Student: A lone tryptophan, the only one in the target sequence, sits at this site. The target is intercellular adhesion protein R from Eubacteriales, possibly just one domain of it: MKRNTKEAILLAALHLFADKGYDGVSVRDIAEAVGIRQSSLYKHYESKQDIFDHILIQMEVQYQQMTQEVRAPQGDMAAVASAYERITTEELKAIARGMFFYWTESDYASQFRKMLMIEQYKSEAKSRLYHEYLTEGPLKYMTELFRLLIERECFIQEDEAFLALEFYAPIFFLMNKYDSGAKRDVLITQLDQHIEHFADHYRKD

The starting binder is a nanobody, numbered sequentially along its chain: EVQLVESGGGLVQTGDSLRLSCAASGSISEYAIMAWFRQAPGKQRELVARVLSGGSAYYADFAKVRFTISRDTAKQTVYLQMSSLRPEDTAVYYCAVIQGFLRYWGQGTQVTVSS

Predicted structure:
């Protein structure tokens, strides 16, 4: 199996950043991990910052592919809301499991998440980036989704930001337990129970 | 809240060049990706190019040779320089700002390339 050199550099850098943080990794370290000369690395990327920026660019591509694979609703928010209006609780569990294991087990996404977790403490810009991907961004997205679902009477009348937090926070917590070695089967059970309880308590079906 | 205004579209001839611009109002994050997408009649919206504030860019294969994306971070403005335009480049061109998984879209600007 063969990756082009540009992709190999990007992935090696991601793994090193997720292990040591951005500041703890040199371009030489990345070149050594790939097995190339530093001069060869510079044929593909202008700097360590350029590599980091391309990790962000590639993450969007990877996420788009994942949402198709797990059959998560896509499109504008009205289309997404219409899809979730018709989705069963069992289909929701399947989507949630797919997304959970993407973020915890996918080589790219799990390392990206770990990199952001380290970097959040290194600067205000990196802290904002962490929150855009892993806390405030997902919450803002889900808040708008729940607002639409409440308008469509799919959910009981409730503060939509509260629903978003109640839905997402346990999932985020379980991802952290996964990182600490919690057993996969235990986490699947807890995730399924959370989705079931959330749907039972808040859906109007 | 981020709002986006595209400009620079229009009717041009095959072989012409055209520069699109898009200004974002409101605060965008340091790592926000600014992007151009396009949608031809009857087709799905497709990526043209992406860029970060430092100039790191990604291009769709069809755009690599003929199009250049650039960004003025101080003005929160992204540009798409299109050269050697062809009739198949006819589409509505959309500006986007991507912050994590949130996406903000402009209303689009029409580009029409006549033969």
């Amino acid at each position: 199996m063969k990756r082009n050199t540009k992709e190999a550099i990007l992935l090696a850098a991601l793994h090193l950043f997720a292990d040591k943080g951005y500041d703890g990794v040199s371009v030489r370290d990345i070149a050594e991990a790939v097995g190339i000369r530093q001069s060869s690395l510079y044929k593909h990327y202008e700097s360590k910052q350029d590599i980091f920026d391309h990790i962000l660019i590639q993450m969007e591509v990877q996420y788009q592919q994942m949402t198709q694979e797990v059959r998560a609703p896509q499109g504008d928010m009205a289309a997404v809301a219409s899809a979730y209006e018709r989705i069963t609780t069992e289909e929701l569990k399947a989507i949630a499991r797919g997304m959970f294991f993407y973020w915890t087990e996918s080589d790219y996404a799990s390392q990206f998440r770990k990199m952001l977790m380290i970097e959040q403490y290194k600067s205000e810009a990196k802290s904002r980036l962490y929150h855009e991907y892993l806390t405030e961004g997902p919450l803002k997205y889900m808040t708008e989704l729940f607002r639409l679902l409440i308008e469509r009477e799919c959910f009981i009348q409730e503060d939509e930001a509260f629903l978003a937090l109640e839905f997402y926070a346990p999932i985020f917590f379980l991802m952290n337990k996964y990182d600490s070695g919690a057993k996969r089967d235990v986490l699947i059970t807890q995730l399924d129970q959370h989705i079931e309880h959330f749907a039972d308590h808040y859906r109007k079906d | 809240e981020v709002q986006l205004v595209e400009s620079g579209g229009g009717l041009v001839q095959t072989g012409d060049s055209l520069r699109l611009s898009c200004a974002a109002s409101g605060s965008i994050s340091e790592y926000a990706i600014m992007a151009w997408f396009r949608q031809a009649p009857g087709k799905q919206r497709e990526l043209v190019a992406r860029v970060l504030s430092g100039g790191s860019a990604y291009y769709a294969d069809f755009a690599k040779v003929r199009f250049t994306i650039s960004r003025d971070t101080a003005k929160q403005t992204v540009y798409l320089q299109m050269s050697s335009l062809r009739p198949e480049d006819t589409a509505v061109y959309y500006c986007a700002v991507i912050q994590g998984f949130l996406r903000y879209w402009g209303q689009g600007t029409q580009v029409t390339v006549s033969s």

Tutor: That is target W103, on a largely helical surface. The starting binder's CDR3 reaches it with F101, CDR1 sets Y31 among hydrophobic side chains, and CDR2 lies along target D53 and I57. Every structure and binding effect here comes from computation, not experiment.

Student: Is Q99R, in CDR3, likely to gain or lose affinity?

Tutor: Likely to lose it. Glutamine only grazes target E132, whereas arginine forms a salt bridge with it. But CDR2 gives up hydrogen bonds from S56 to target D53 and from the A57 backbone to target H54, which may outweigh the new charge pair. The starting design remains the current lead.

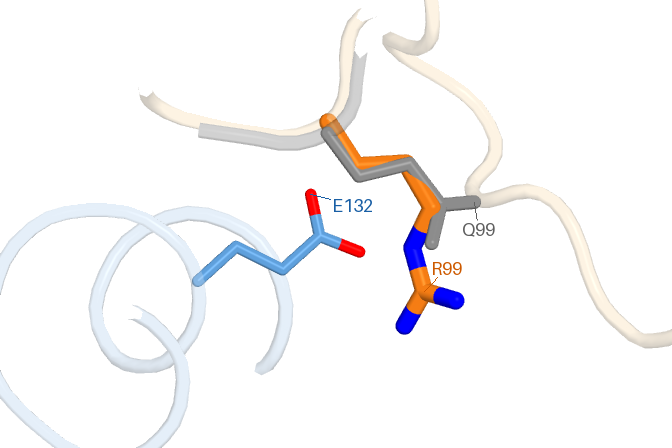
Q99R beside target E132, with the old side chain gray, the new one orange and target residues blue. Here and below, any dashes link polar atoms that lie close in one sampled model; the text follows the consensus of the predictions, so the two can differ.

Student: Would you expect R103Y, also in CDR3, to help the binder engage?

Tutor: Yes, it should help. Arginine makes a salt bridge with target E60. Tyrosine hydrogen-bonds to that glutamate instead and rests against both it and target Q64, while binder F101 gains contact with target M59 and E60. A broad ring with a polar tip seems to suit this spot better than a charge. This variant becomes the current lead.

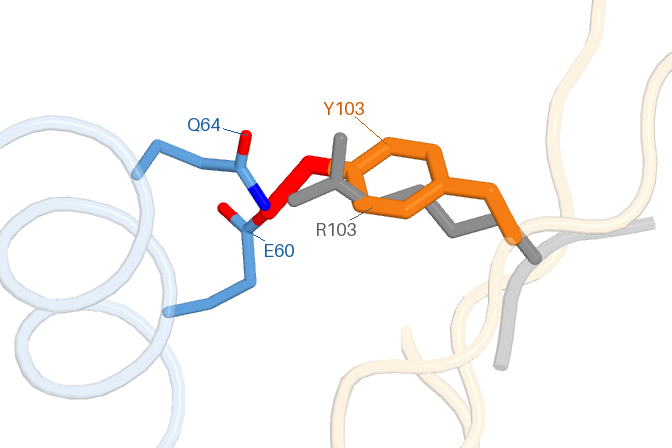
R103Y with target E60 and Q64.

Student: Do Y58S in CDR2 and F101L in CDR3 together raise, lower or preserve binding?

Tutor: They are predicted to raise it. Serine keeps the tyrosine's contact with target I57, which binder R50 now touches too. Leucine lets go of target M59 and E60 but stays against the aromatic Y63, W103 and Y133. Neither spot appears to need a ring, though the contacts don't explain the gain or show which mutation supplies it. Both are carried forward.

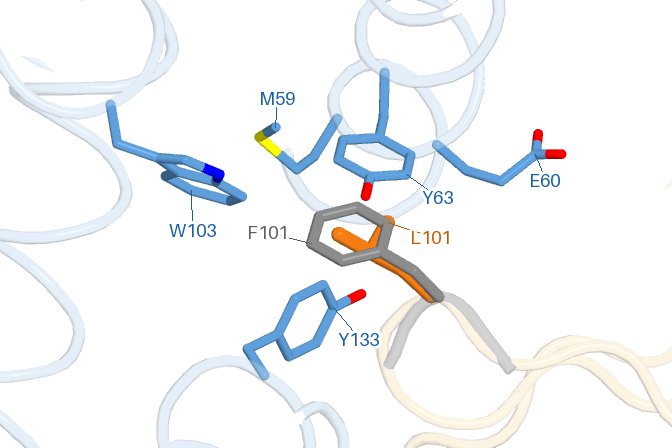
F101L among target M59, E60, Y63, W103 and Y133.

Student: Could you say whether Y31F in CDR1, combined with L101F, is favourable?

Tutor: Unfavourable, as modelled. Y31 nestles among target F52, L56, A125, K126 and L129, but F31 leaves that patch and only brushes E132. Restoring F101 recovers target M59, yet CDR2 loses the S56 hydrogen bond to target D53 and the S58 contact with I57. Leaving the hydrophobic patch looks costly, but either mutation could be responsible. Neither is kept.

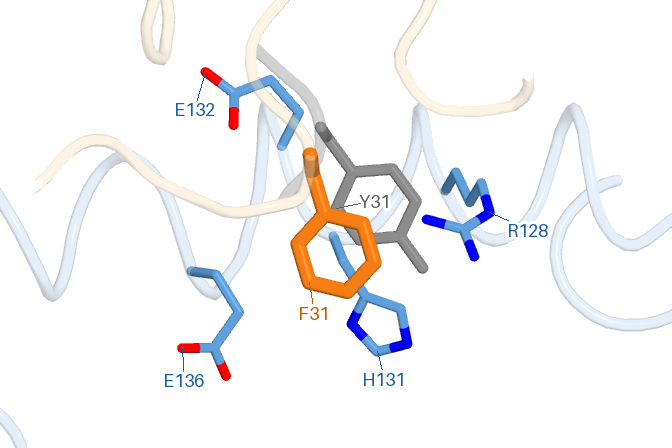
Y31F near target R128, H131, E132 and E136, with the old binder laid onto the new pose.

Student: How is affinity likely to move with R50A and S56L, both in CDR2?

Tutor: It is likely to rise. Alanine gives up the salt bridge to target E60 but still touches I57. Leucine trades serine's hydrogen bonds to target D50 and D53 for a snug position along D53, H54 and I57.

The pose shifts: binder I33 moves from target I57 to E60, L101 leaves target W103, and the A57 backbone hydrogen bond disappears. Framework residues F37 and Q44 now reach target Q64 and Q68. The extra buried surface plausibly repays the lost polar bonds, and the pair joins the current lead.

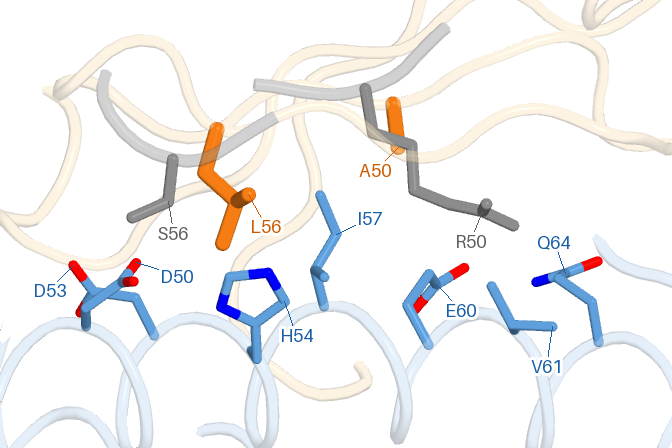
S56L and R50A with target D50, D53, H54, I57, E60, V61 and Q64.

Student: Should E30S in CDR1, together with Y103I, help engagement?

Tutor: No, they should hinder it. Serine keeps little of the glutamate's contact with target A125. In the current lead, Y103 hydrogen-bonds to target E60 and Q64 and leans on Q74, while isoleucine merely skims the first two. The framework also loses Q44's contacts with target Q68 and P73, and R45's hydrogen bond to the G75 backbone. Both mutations are dropped.

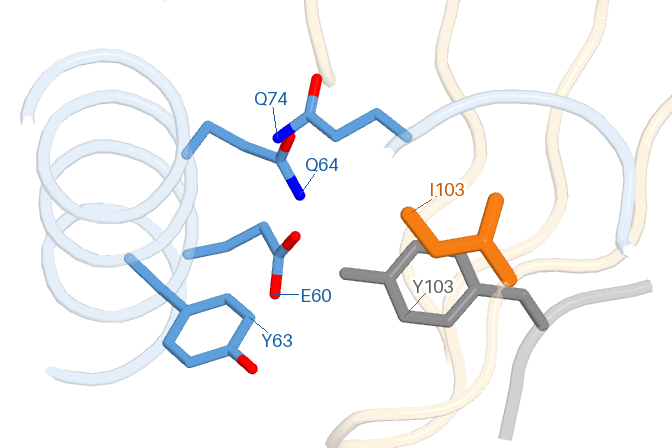
Y103I with target E60, Y63, Q64 and Q74.

Student: Does Y31F alone raise, lower or preserve binding?

Tutor: It lowers predicted binding, so tyrosine stays. This time the ring remains by target L56, A125 and L129 but loses F52. Binder E30 swaps target A125 for a salt bridge with R128, and Q44 comes away from target Q68 and P73. The hydroxyl may help seat the ring, although no hydrogen bond from it is evident.

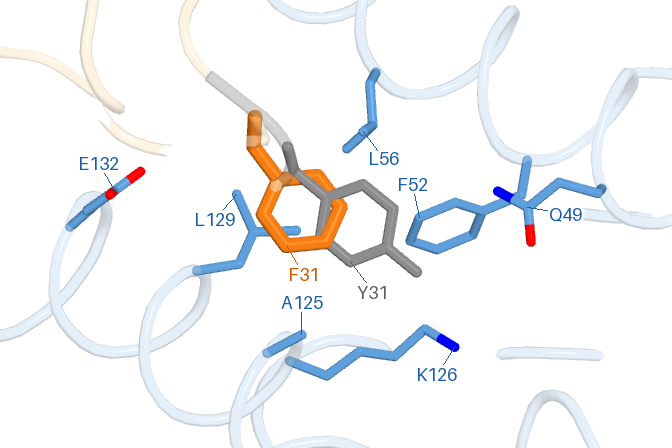
Y31F with target Q49, F52, L56, A125, K126, L129 and E132.

Student: And is Y103I by itself a favourable change?

Tutor: No, it is computed to be unfavourable and is discarded. Isoleucine's side chain cannot hydrogen-bond and hardly reaches target Q64, and the same Q44 and R45 contacts vanish. So this mutation is costly even without E30S. Tyrosine may both bind the helix and steady the framework against the neighbouring target loop.

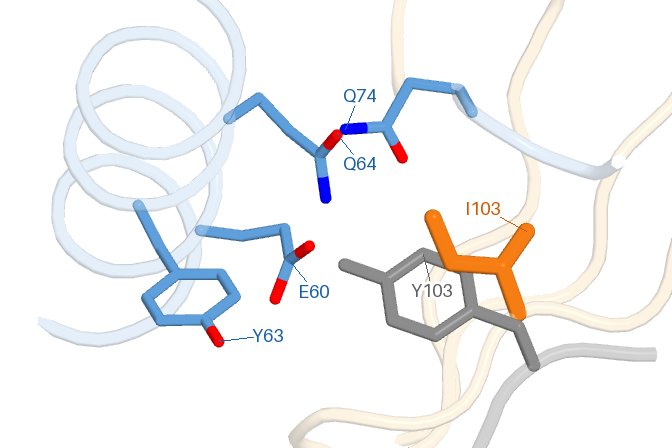
Y103I alone, beside target E60, Y63, Q64 and Q74.

Student: Is a variant with E30L in CDR1 and V51N in CDR2 likely to gain or lose affinity?

Tutor: Likely to lose a great deal, and it is set aside. In the current lead, E30 lies against target A125 and V51 is at the fringe of target I57. The variant cannot be placed reliably on the target, so there are no new contacts to interpret. Position 51 usually faces a nanobody's core, where asparagine could unsettle CDR2, but that is conjecture.

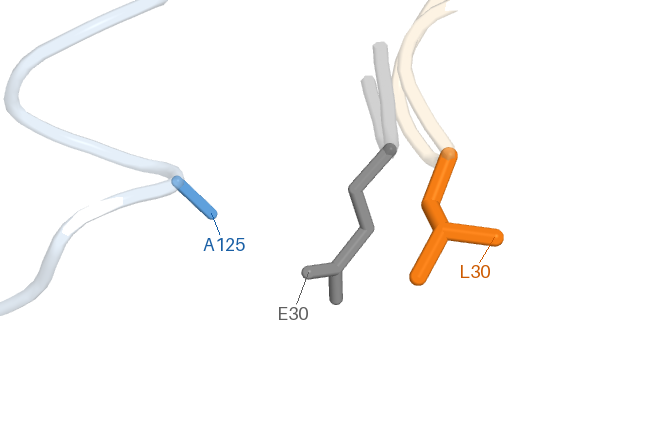
E30L beside target A125, with the variant laid onto the earlier design's pose.

Student: Would you expect E30D with A50Y to help?

Tutor: No, they should hinder engagement severely, and neither is kept. Aspartate retains target A125 and adds a salt bridge with R128, and tyrosine touches target I57 as alanine does. However, binder F37 loses target Q64, and Q44 loses Q68 and P73. A bulky ring at binder position 50 might prop the framework away, though its effect isn't isolated.

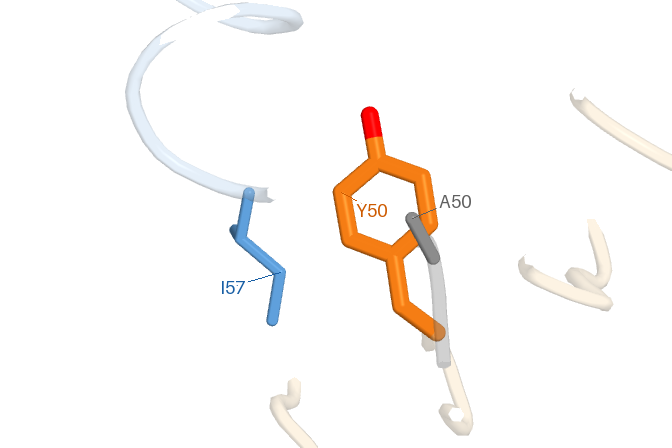
A50Y beside target I57.

Student: What does Y104F, in CDR3, do to binding?

Tutor: It is predicted to preserve it. Either ring makes only glancing contact with target K140, so the hydroxyl probably contributes little. With no clear gain, the current lead keeps tyrosine.

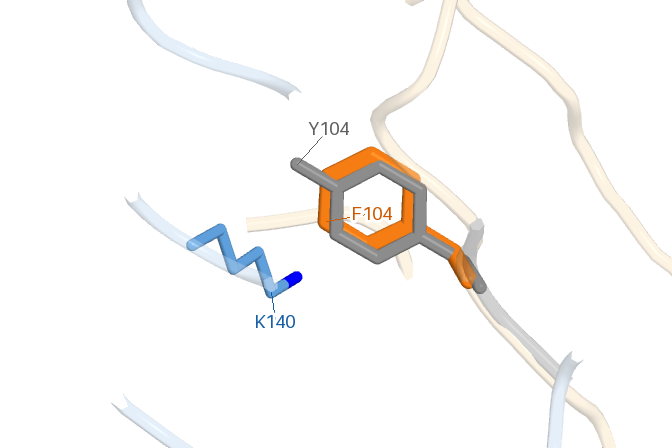
Y104F beside target K140.

Student: Is Y103S a favourable change?

Tutor: The prediction is unfavourable, so Y103 stays. Serine has a hydroxyl but makes no lasting contact with the target, and the Q44 and R45 contacts slip again. Binder L101 and L102 gain target W103 and Y141, apparently without compensating. The hydroxyl seems to need tyrosine's reach to meet target E60 and Q64.

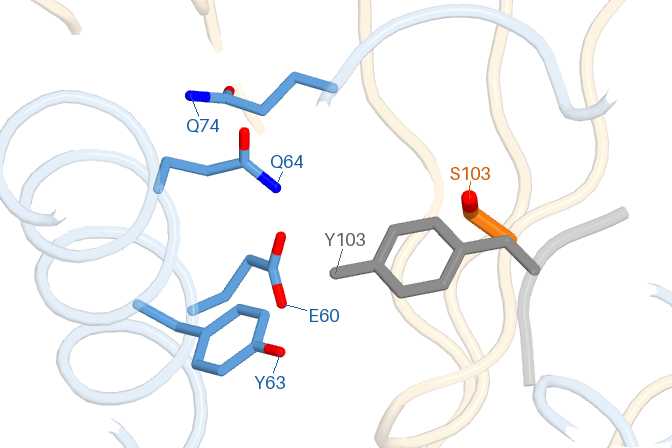
Y103S with target E60, Y63, Q64 and Q74.

Student: How would you assess affinity with I33V in CDR1 plus L56F in CDR2?

Tutor: It is likely to fall sharply. Valine loses isoleucine's contact with target E60 and scarcely meets I57. Phenylalanine abandons target D53, H54 and I57 for the acidic E46 and D50, poor partners for a nonpolar ring. The pose shifts, and binder F37 and Q44 lose their contacts. Either size change could be the cause, and the current lead stands.

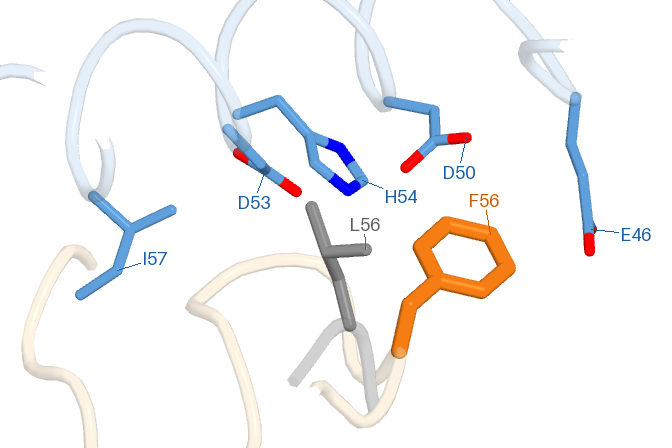
L56F with target E46, D50, D53, H54 and I57.

Student: Would L52Y in CDR2 and L101W help the binder engage?

Tutor: No, they should hinder it greatly. Y52 gains a hydrogen bond to target D53 but loses leucine's contact with I57. L101 fits against target Y63, Y133, G137 and P138, with a backbone-to-backbone hydrogen bond to E132. Tryptophan loses Y63 and that bond, instead bonding to the Y133 backbone and reaching Y141 and M142. The Q44 and R45 contacts also go, suggesting that the added bulk unseats the binder. Both leucines are retained.

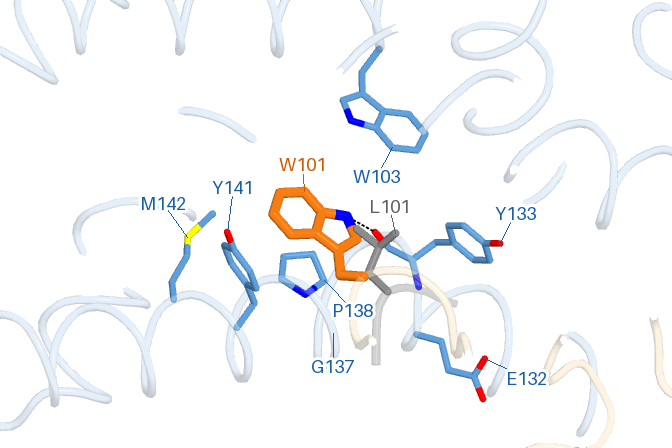
L101W among target W103, E132, Y133, G137, P138, Y141 and M142.

Student: Do L101M and Y103N raise, lower or preserve binding?

Tutor: They lower it in the model and are not carried forward. Methionine keeps leucine's contacts and adds target W103. Asparagine loses tyrosine's hydrogen bonds and only brushes target Q64, while binder I33 leaves target E60 and Q44 detaches. Given the isoleucine and serine variants, Y103N is the likelier cause, but methionine is untested alone.

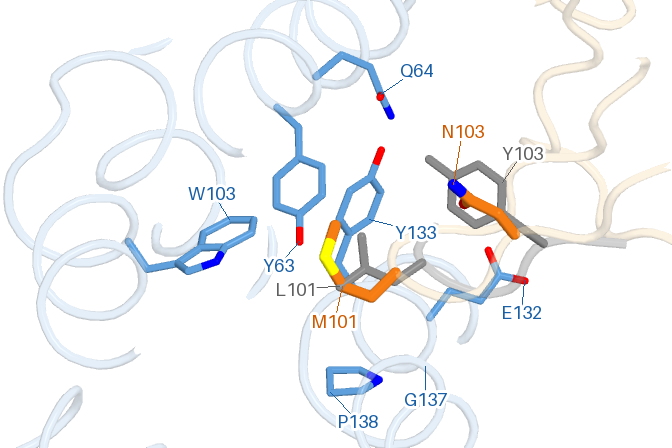
L101M and Y103N with target Y63, Q64, W103, E132, Y133, G137 and P138.

Student: Could you say whether A57P, in CDR2, is favourable?

Tutor: It is expected to be unfavourable, so alanine stays. Alanine lightly touches target I57, and proline just as lightly touches H54. Binder I33 gains target L56 and I57, and binder L56 reaches target E46, but F37 and Q44 lose their contacts. Proline's restricted backbone may reshape CDR2 and tilt the framework away.

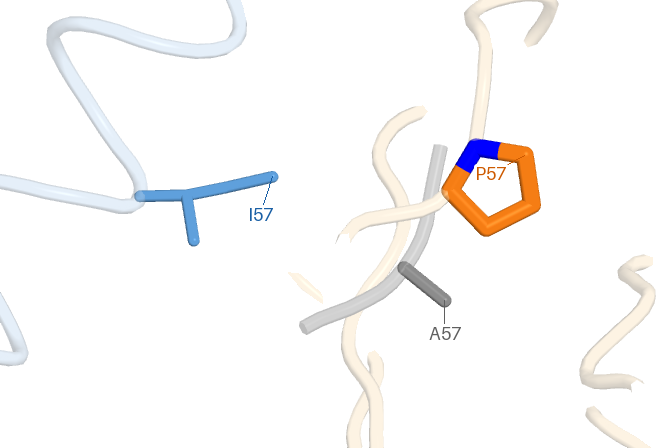
A57P beside target I57.

Student: Which design comes out best overall?

Tutor: The one carrying R50A, S56L, Y58S, F101L and R103Y. It is predicted to bind far better than the start, with a confidently modelled interface: EVQLVESGGGLVQTGDSLRLSCAASGSISEYAIMAWFRQAPGKQRELVAAVLSGGLASYADFAKVRFTISRDTAKQTVYLQMSSLRPEDTAVYYCAVIQGLLYYWGQGTQVTVSS

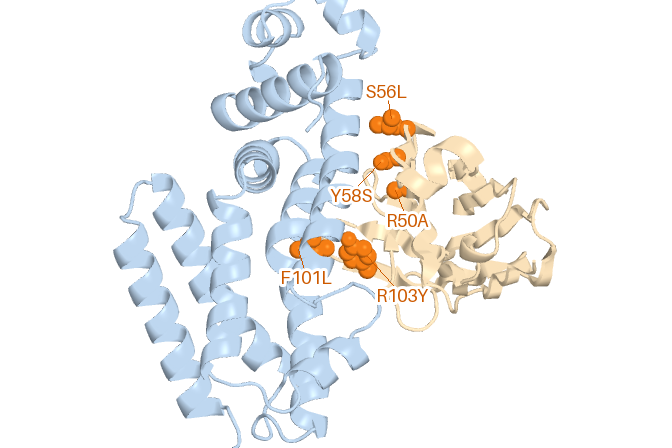
The whole final complex, with the target pale blue, the binder pale orange and side chains that differ from the start as orange spheres.

Student: So what does this target want from a binder?

Tutor: The predictions favour two tyrosines, each supported by single mutations: binder Y103, bonding to target E60 and Q64, and Y31, among target F52, L56, A125 and L129. Around target I57, they favour leucines at binder 52 and 56 with small residues at 50 and 58. Leucine also suits binder 101, against target Y63 and Y133. Those preferences rest on paired mutations, so they are less certain.

They also favour a pose that keeps framework F37, Q44 and R45 against the target from Q64 to G75. Avoid shorter side chains at binder 103, phenylalanine at 31 and proline at 57, and be wary of large rings at 50, 52, 56 and 101. A new salt bridge to target R128 or E132 brings no predicted gain here when contacts elsewhere give way.